Biochemist: A tyrosine stands out from a helix of our target, a peptidase C39 domain-containing protein from Leuconostoc, and faces an 86-residue minibinder.

The target sequence is MRQQTFQYIAQADEMGCGVAALAMVISYHGACPPLATLRQMTATGPDGTTAYQLLTAAKTLHFDTVALQANQTLFTQPDLPLPMIAHMRQLTGDYHYVVIYGRTAHTLDIADPDPSVGQIRLGITAFARLWTGVALLFTPTSETAR

The binder starts as MSARERRRRESNRRQLEEFAEELKRAYGSERVEELFSSLFADYDSSEEDEEEAVEKAAEGLEEILRELGLPPEEAAAKAAAIFYRG

The two are predicted to dock like this:
């Protein structure tokens, strides 16, 4: 039986949160390109990374992707693929990506690419206050599911 | 318009083009070009601030996706994904 373990990956700079979040998702399922390569694949620039750029890079790495505009009832779904990426609006008004890699009925295990935050656990309601509702879901294609 | 806003407008424009190319492969070049022509024209000529221009472009893109047959929820999410960044 193979064990899959979640590995935290910090962002290299302020604009690299999307790249690091994607790296954490990919690394959970298998080999991940070096972060510099992934940054190029997502076309991450001075204004960060769009959700479309993350999804496009994941598709070239043989993932099926889904983008959802949702509310906290998403976390009641029994077969929610994790890890997933969530788009956040911070209290400063800035936008940010985090990874959700685990959950209970009431809490989410969150990996924030900002190393000053790192891995934390939040109640779903507290999470939802900062969540834009955008969820990015990733499933390896059948050919790469190994 | 600030340099940051100009840069984001250009980046958003390139992503819209990439997405249109993706849709052409799925739905046919002539149909997609016809549907996107007004979206590009309106976006390129807009003198509104970036936030308002993005809002209008996202609404137009969502409408295009629904015209192509995507369910409303999926159309909304895909349109939003072009412009949401972090």
């Amino acid at each position: 039986m193979r064990q899959q373990t979640f590995q935290y990956i910090a962002q290299a700079d302020e604009m690299g949160c999307g790249v690091a979040a994607l790296a954490m998702v990919i690394s959970y399922h298998g080999a991940c390109p070096p972060l510099a390569t992934l940054r190029q694949m997502t076309a991450t620039g001075p204004d960060g990374t769009t959700a479309y750029q993350l999804l496009t890079a994941a598709k070239t790495l043989h993932f099926d992707t889904v983008a959802l505009q949702a509310n906290q009832t998403l976390f009641t779904q029994p077969d929610l693929p994790l890890p997933m990426i969530a788009h956040m609006r911070q209290l400063t008004g800035d936008y940010h990506y985090v990874v959700i890699y685990g959950r209970t009925a009431h809490t989410l295990d969150i990996a924030d690419p900002d190393p000053s935050v790192g891995q934390i656990r939040l109640g779903i309601t507290a999470f939802a206050r900062l969540w834009t509702g955008v969820a990015l879901l990733f499933t390896p294609t059948s050919e790469t599911a190994r | 318009m600030s340099a940051r806003e100009r840069r984001r407008r250009e980046s958003n424009r390139r992503q819209l083009e990439e997405f249109a190319e993706e849709l052409k492969r799925a739905y046919g070049s002539e149909r997609v070009e016809e549907l996107f022509s007004s979206l590009f024209a309106d976006y390129d000529s807009s003198e509104e601030d970036e936030e308002e221009a993005v809002e209008k472009a996202a609404e137009g893109l969502e409408e295009i996706l629904r015209e192509l047959g995507l369910p409303p929820e999926e159309a909304a999410a895909k349109a939003a994904a072009i412009f949401y960044r972090g």

What kind of evidence do we have?

Structural biologist: Every structure and binding outcome here is a model's prediction, with nothing measured. That tyrosine is Y52, and the binder approaches the site with its first helix, fourth helix and C-terminal loop. Each step mutates the reference, the best binder so far, and is compared with it.

Biochemist: We begin with A77L. In the fourth helix, A77 rests against the target's A67 and L68.

Structural biologist: Computed binding goes down sharply, and the model cannot place the binder reliably. There is probably too little room for leucine where the helix meets this target strand.

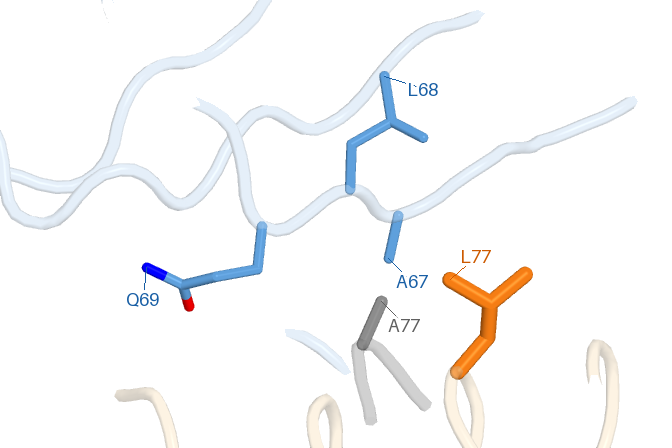
A77L beside target A67, L68 and Q69, with the old side chain gray, the new one orange and target residues blue. In every panel, a dashed line is a polar contact in that particular model; only those that persist from model to model count as bonds in the text.

Biochemist: What about R8F, Y84G and R85K together? R8 forms a salt bridge with target D47. In the loop, Y84 lies against the target's H87 and V134, and R85 against its T50.

Structural biologist: Computed binding goes a long way down, with no dependable pose. Losing a charge pair and an aromatic ring could both matter, but the three mutations cannot be separated.

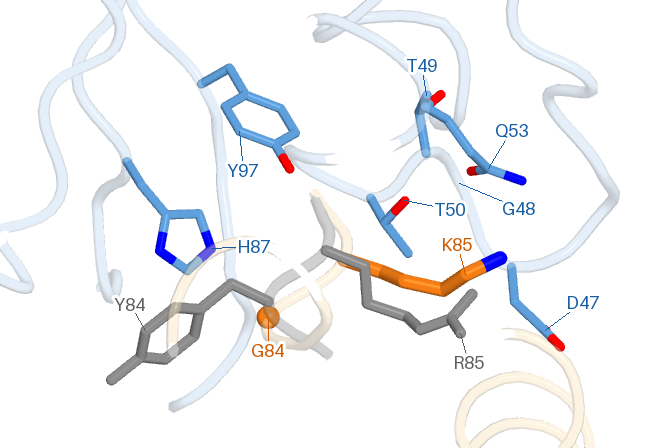
R85K and Y84G near target D47, T50, H87 and Y97.

Biochemist: Now R4N, E22I and Y84D. R4 pairs with target D47, while E22 hydrogen-bonds to target Y52 and pairs with K59. Y84 has the contacts just described.

Structural biologist: Again computed binding goes far down, and the complex is uncertain. Two salt-bridging side chains disappear and a charge replaces a packed ring. Any of these might be responsible.

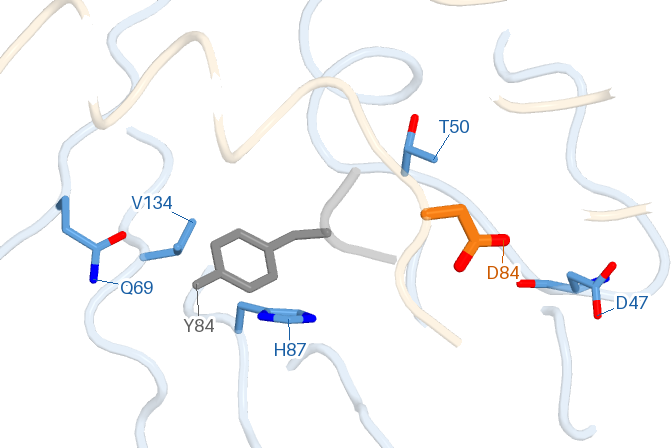
Y84D, laid onto the earlier design's pose, near target H87 and V134.

Biochemist: What does Q15E do? Q15, in the first helix, hydrogen-bonds to target T50 and touches both T50 and Q53.

Structural biologist: Computed binding goes down. Glutamate keeps those contacts and even adds a hydrogen bond to Q53, so the contacts don't explain it. Perhaps partly burying a charge costs more than that bond repays.

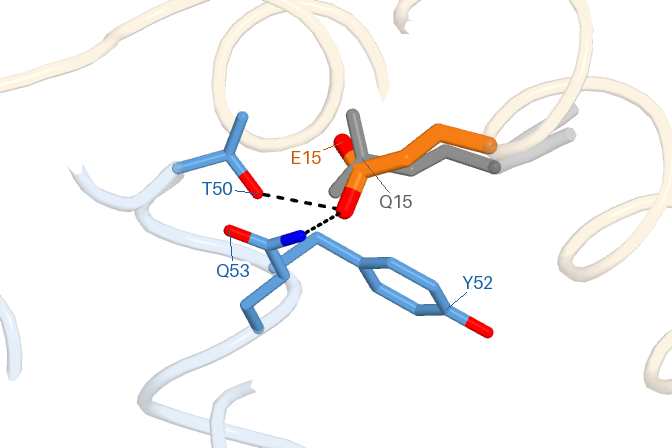
Q15E with target T50, Y52 and Q53.

Biochemist: And Q15N, replacing that same glutamine beside target T50 and Q53?

Structural biologist: Computed binding goes up substantially, making this the reference. N15 retains the T50 hydrogen bond and now leans on target Y52. A neutral amide one carbon shorter seems to fit better than either glutamine or glutamate.

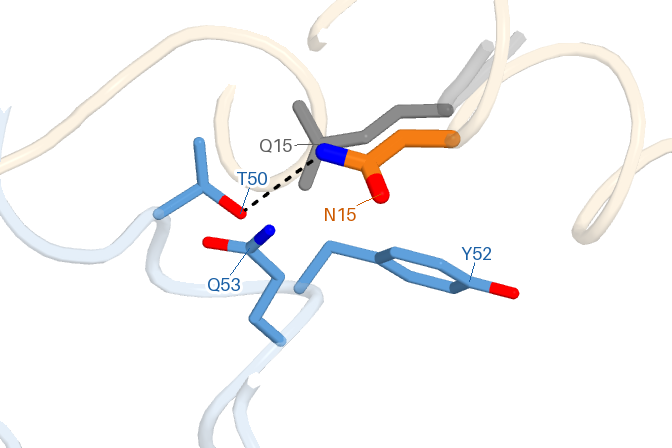
Q15N with target T50, Y52 and Q53.

Biochemist: Next is G86Y. The binder's terminal glycine makes a backbone hydrogen bond with target T49.

Structural biologist: That sends computed binding steeply down and leaves no credible pose. A bulky, rigid ring may be hard to accommodate while the backbone stays paired with T49.

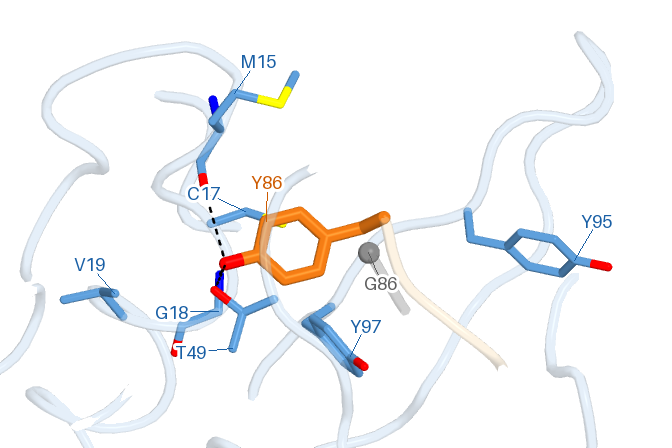
G86Y near target M15, C17, T49, Y95 and Y97.

Biochemist: Consider A81G. In the fourth helix, A81 touches target A51, and its backbone hydrogen-bonds to that of Y52.

Structural biologist: Computed binding goes up, and G81 joins N15 in the reference. Its backbone bonds to both A51 and Y52, and binder E73 gains a backbone bond with target Q69, although binder Y84 loses its contacts with A51, H87 and V134. Removing the methyl may let the helix settle differently.

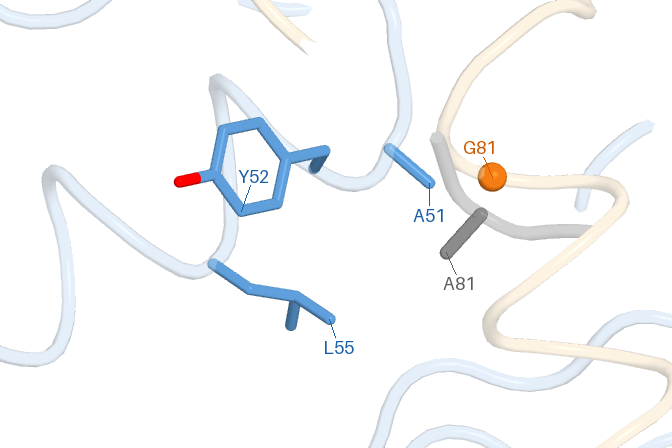
A81G with target A51, Y52 and L55.

Biochemist: How about F19Y? F19, in the first helix, sits against target Y52.

Structural biologist: Computed binding holds about level, so F19 stays. Tyrosine makes the same contact, while binder E22 stops packing against Y52. The ring presumably does the work, with little gained from a hydroxyl.

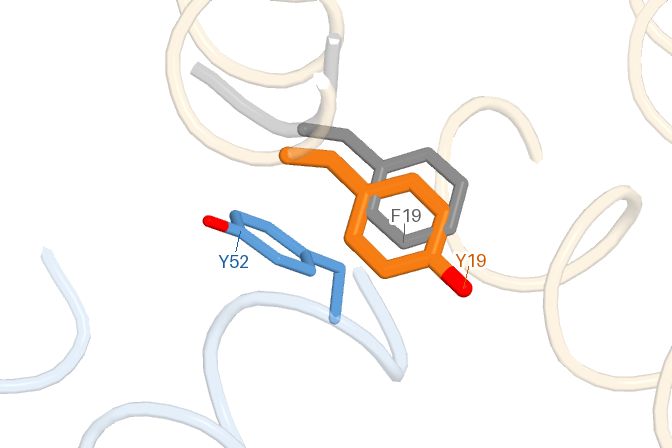
F19Y beside target Y52.

Biochemist: I82K changes another neighbor of target Y52, an isoleucine that meets it from the fourth helix.

Structural biologist: Down goes computed binding, by a wide margin, and no convincing complex emerges. Charged lysine is probably a poor substitute for a branched hydrocarbon against that ring.

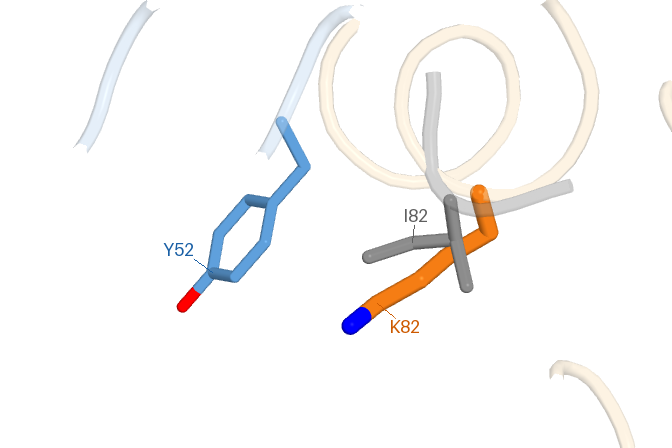
I82K beside target Y52.

Biochemist: What happens with Y84F? In the current reference, Y84 contacts target Y95.

Structural biologist: Computed binding scarcely moves, and we keep the tyrosine. F84 lies against the target's H87 and V134, as Y84 originally did. The hydroxyl appears dispensable.

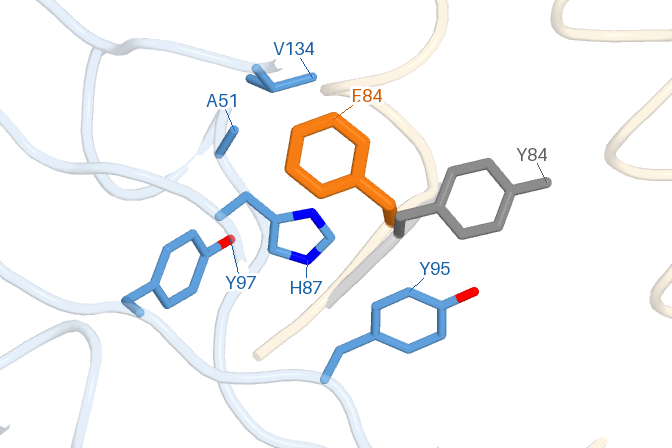
Y84F among target A51, H87, Y95, Y97 and V134.

Biochemist: Then R85M. R85 lies along the target's D47, T49 and T50, with a backbone hydrogen bond to H87.

Structural biologist: Computed binding goes down heavily. The binder shifts, M85 meets target Y95 instead, and binder N15 and E18 lose touch with Y52. New contacts appear, including a salt bridge from binder E51 to target R89, but evidently don't compensate. Arginine's positive tip near acidic D47 may help position the loop.

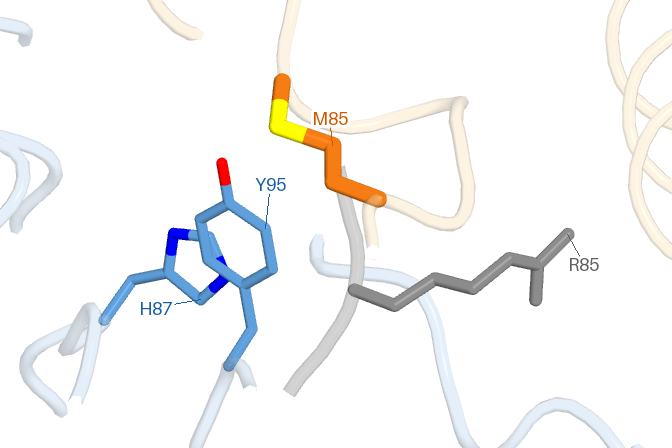
R85M with target H87 and Y95, the old binder laid onto the new pose.

Biochemist: Take E22V, I82W and R85W together. E22 and I82 both touch target Y52, E22 with a hydrogen bond too, and R85 lies along the target's D47 loop.

Structural biologist: Computed binding goes down greatly, without a trustworthy pose. Two tryptophans could crowd the interface and valine cannot supply that hydrogen bond, but no single cause is isolated.

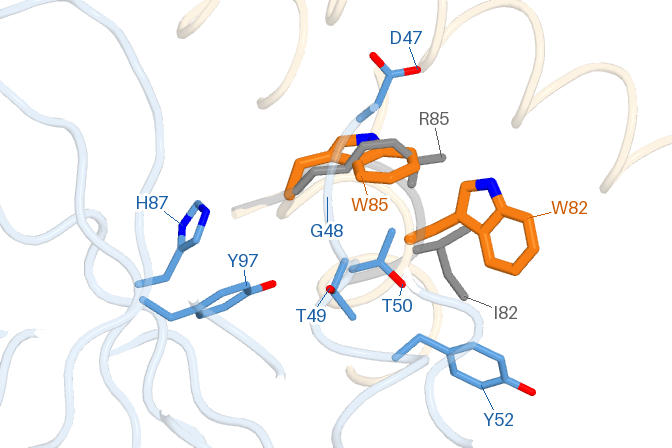
R85W and I82W near target D47, T49, T50, Y52 and H87.

Biochemist: And R85Q alone, replacing the arginine along target D47, T49 and T50?

Structural biologist: Here too, computed binding goes far down. Q85 keeps the backbone bond to target H87 but none of the packing, and binder N15 and E18 again leave Y52. Neither methionine nor polar glutamine substitutes, suggesting that arginine's reach, charge or both matter.

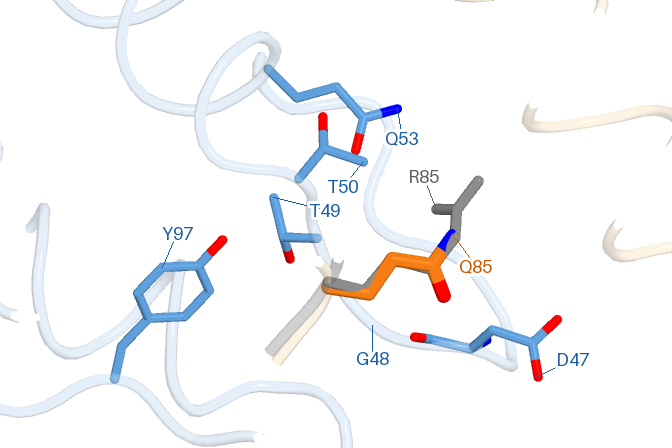
R85Q near target D47, T49, T50 and Q53.

Biochemist: Next come S11E, A77G and G81A. S11, in the first helix, only grazes target Q53. A77 touches target A67, L68 and Q69, and G81 bonds to the backbones of A51 and Y52.

Structural biologist: Computed binding goes up, and all three enter the reference. E11 hydrogen-bonds to Q53, G77 just brushes the strand, and A81 rests on A51 again, while binder Y84 regains its backbone bond to A51. Since glycine at 81 was favored earlier, the helix may benefit from one glycine at either position to sit close. Still, no mutation can be credited alone.

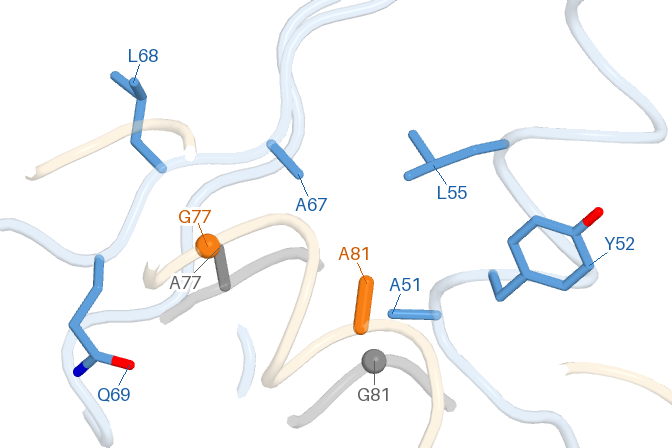
G81A and A77G with target A51, Y52, A67, L68 and Q69.

Biochemist: What of E18A, A80K and A81E? E18 touches target Y52, and A80 has only glancing contact with target Q69 and V134. A81 sits on A51, its backbone bonded to Y52.

Structural biologist: Computed binding is essentially unchanged, as is the reference. A18 still touches Y52, K80 hydrogen-bonds to Q69, and E81 reaches target L55 and A67, but binder E22 loses its salt bridge to target K59. Gains and losses may cancel. Position 81 can apparently hold a longer side chain, at least in this combination.

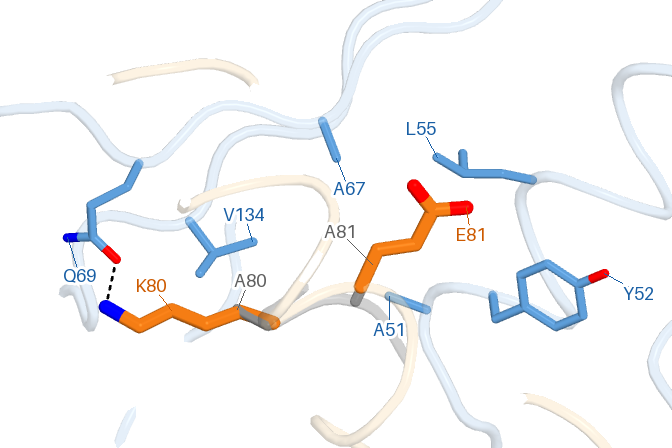
A81E and A80K with target A51, Y52, L55, A67, Q69 and V134.

Biochemist: Now R7H, R85N and G86T. R7 touches target P46 and pairs with D47. R85 lies against D47 and T50, and G86 bonds to the T49 backbone.

Structural biologist: The combination takes computed binding down markedly. H7 hardly reaches the target, N85 hydrogen-bonds to the D47 backbone, and T86 contacts target C17 and Y95 through Y97 but lacks the T49 bond. Binder E11 also ends up near D47, like charge against like. Removing two arginines from around that aspartate is a plausible cause, though it isn't isolated.

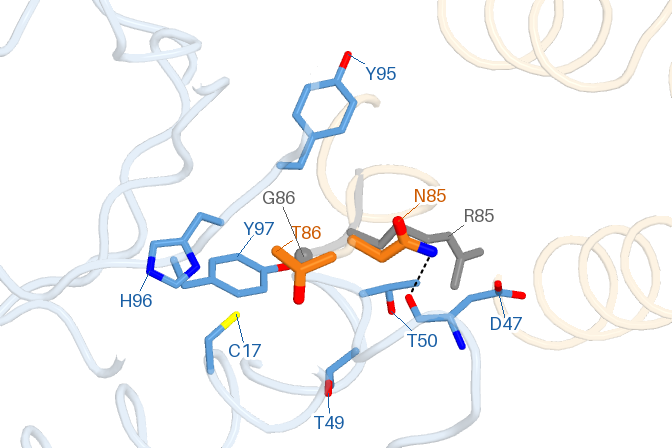
G86T and R85N with target C17, D47, T49, T50, Y95, H96 and Y97.

Biochemist: What about G86K, replacing the glycine whose backbone pairs with target T49?

Structural biologist: Computed binding stays about the same, so glycine remains. K86 preserves that bond, extends along target M15, C17 and Y97, and forms a salt bridge with E14. Flexible lysine may fit where tyrosine cannot, but its added contacts bring no clear predicted gain.

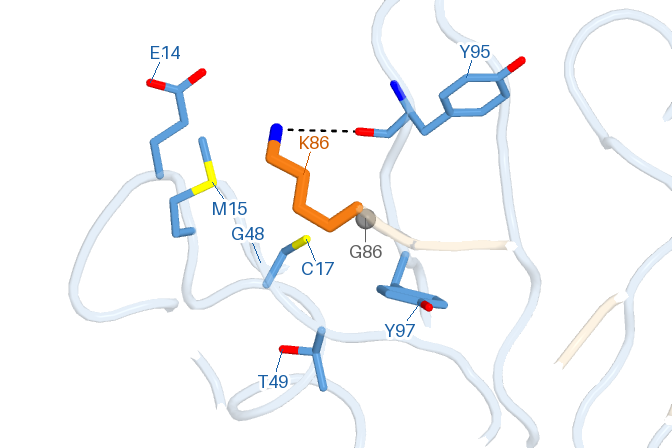
G86K with target E14, M15, C17, T49, Y95 and Y97.

Biochemist: Which design comes out best overall?

Structural biologist: The one carrying S11E, Q15N and A77G, with position 81 back to alanine. Its modelled interface is confident, and its computed binding is far above the starting design's.

Its sequence is MSARERRRREENRRNLEEFAEELKRAYGSERVEELFSSLFADYDSSEEDEEEAVEKAAEGLEEILRELGLPPEEAAGKAAAIFYRG

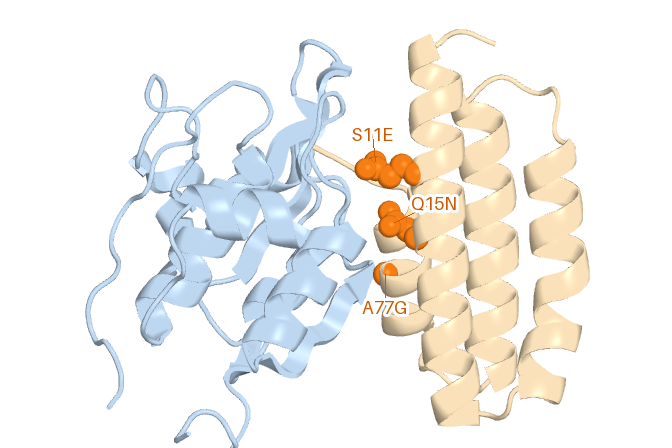
The final complex, with the target pale blue, the binder pale orange and side chains that differ from the start as orange spheres.

Biochemist: So what does this target want from a binder?

Structural biologist: The predictions favor surrounding target Y52 with a short neutral amide at binder position 15, an aromatic ring at 19 and hydrophobic isoleucine at 82. Binder E22 adds a hydrogen bond there and pairs with target K59. Around target D47 they favor arginine, most clearly at 85, with R7 and R8 supplying salt bridges.

The fourth helix does best with small residues at 77 and 81, one of them glycine, and backbone bonds to target Y52 and Q69. Binder E11 reaches target Q53, though its separate value is unknown. Position 84 takes tyrosine or phenylalanine, and 86 takes glycine or lysine with the backbone paired to target T49.

The predictions argue against bulk at 77, glutamate at 15, lysine at 82, tyrosine at 86 and giving up R85. Extra contacts alone are no assurance of stronger predicted binding.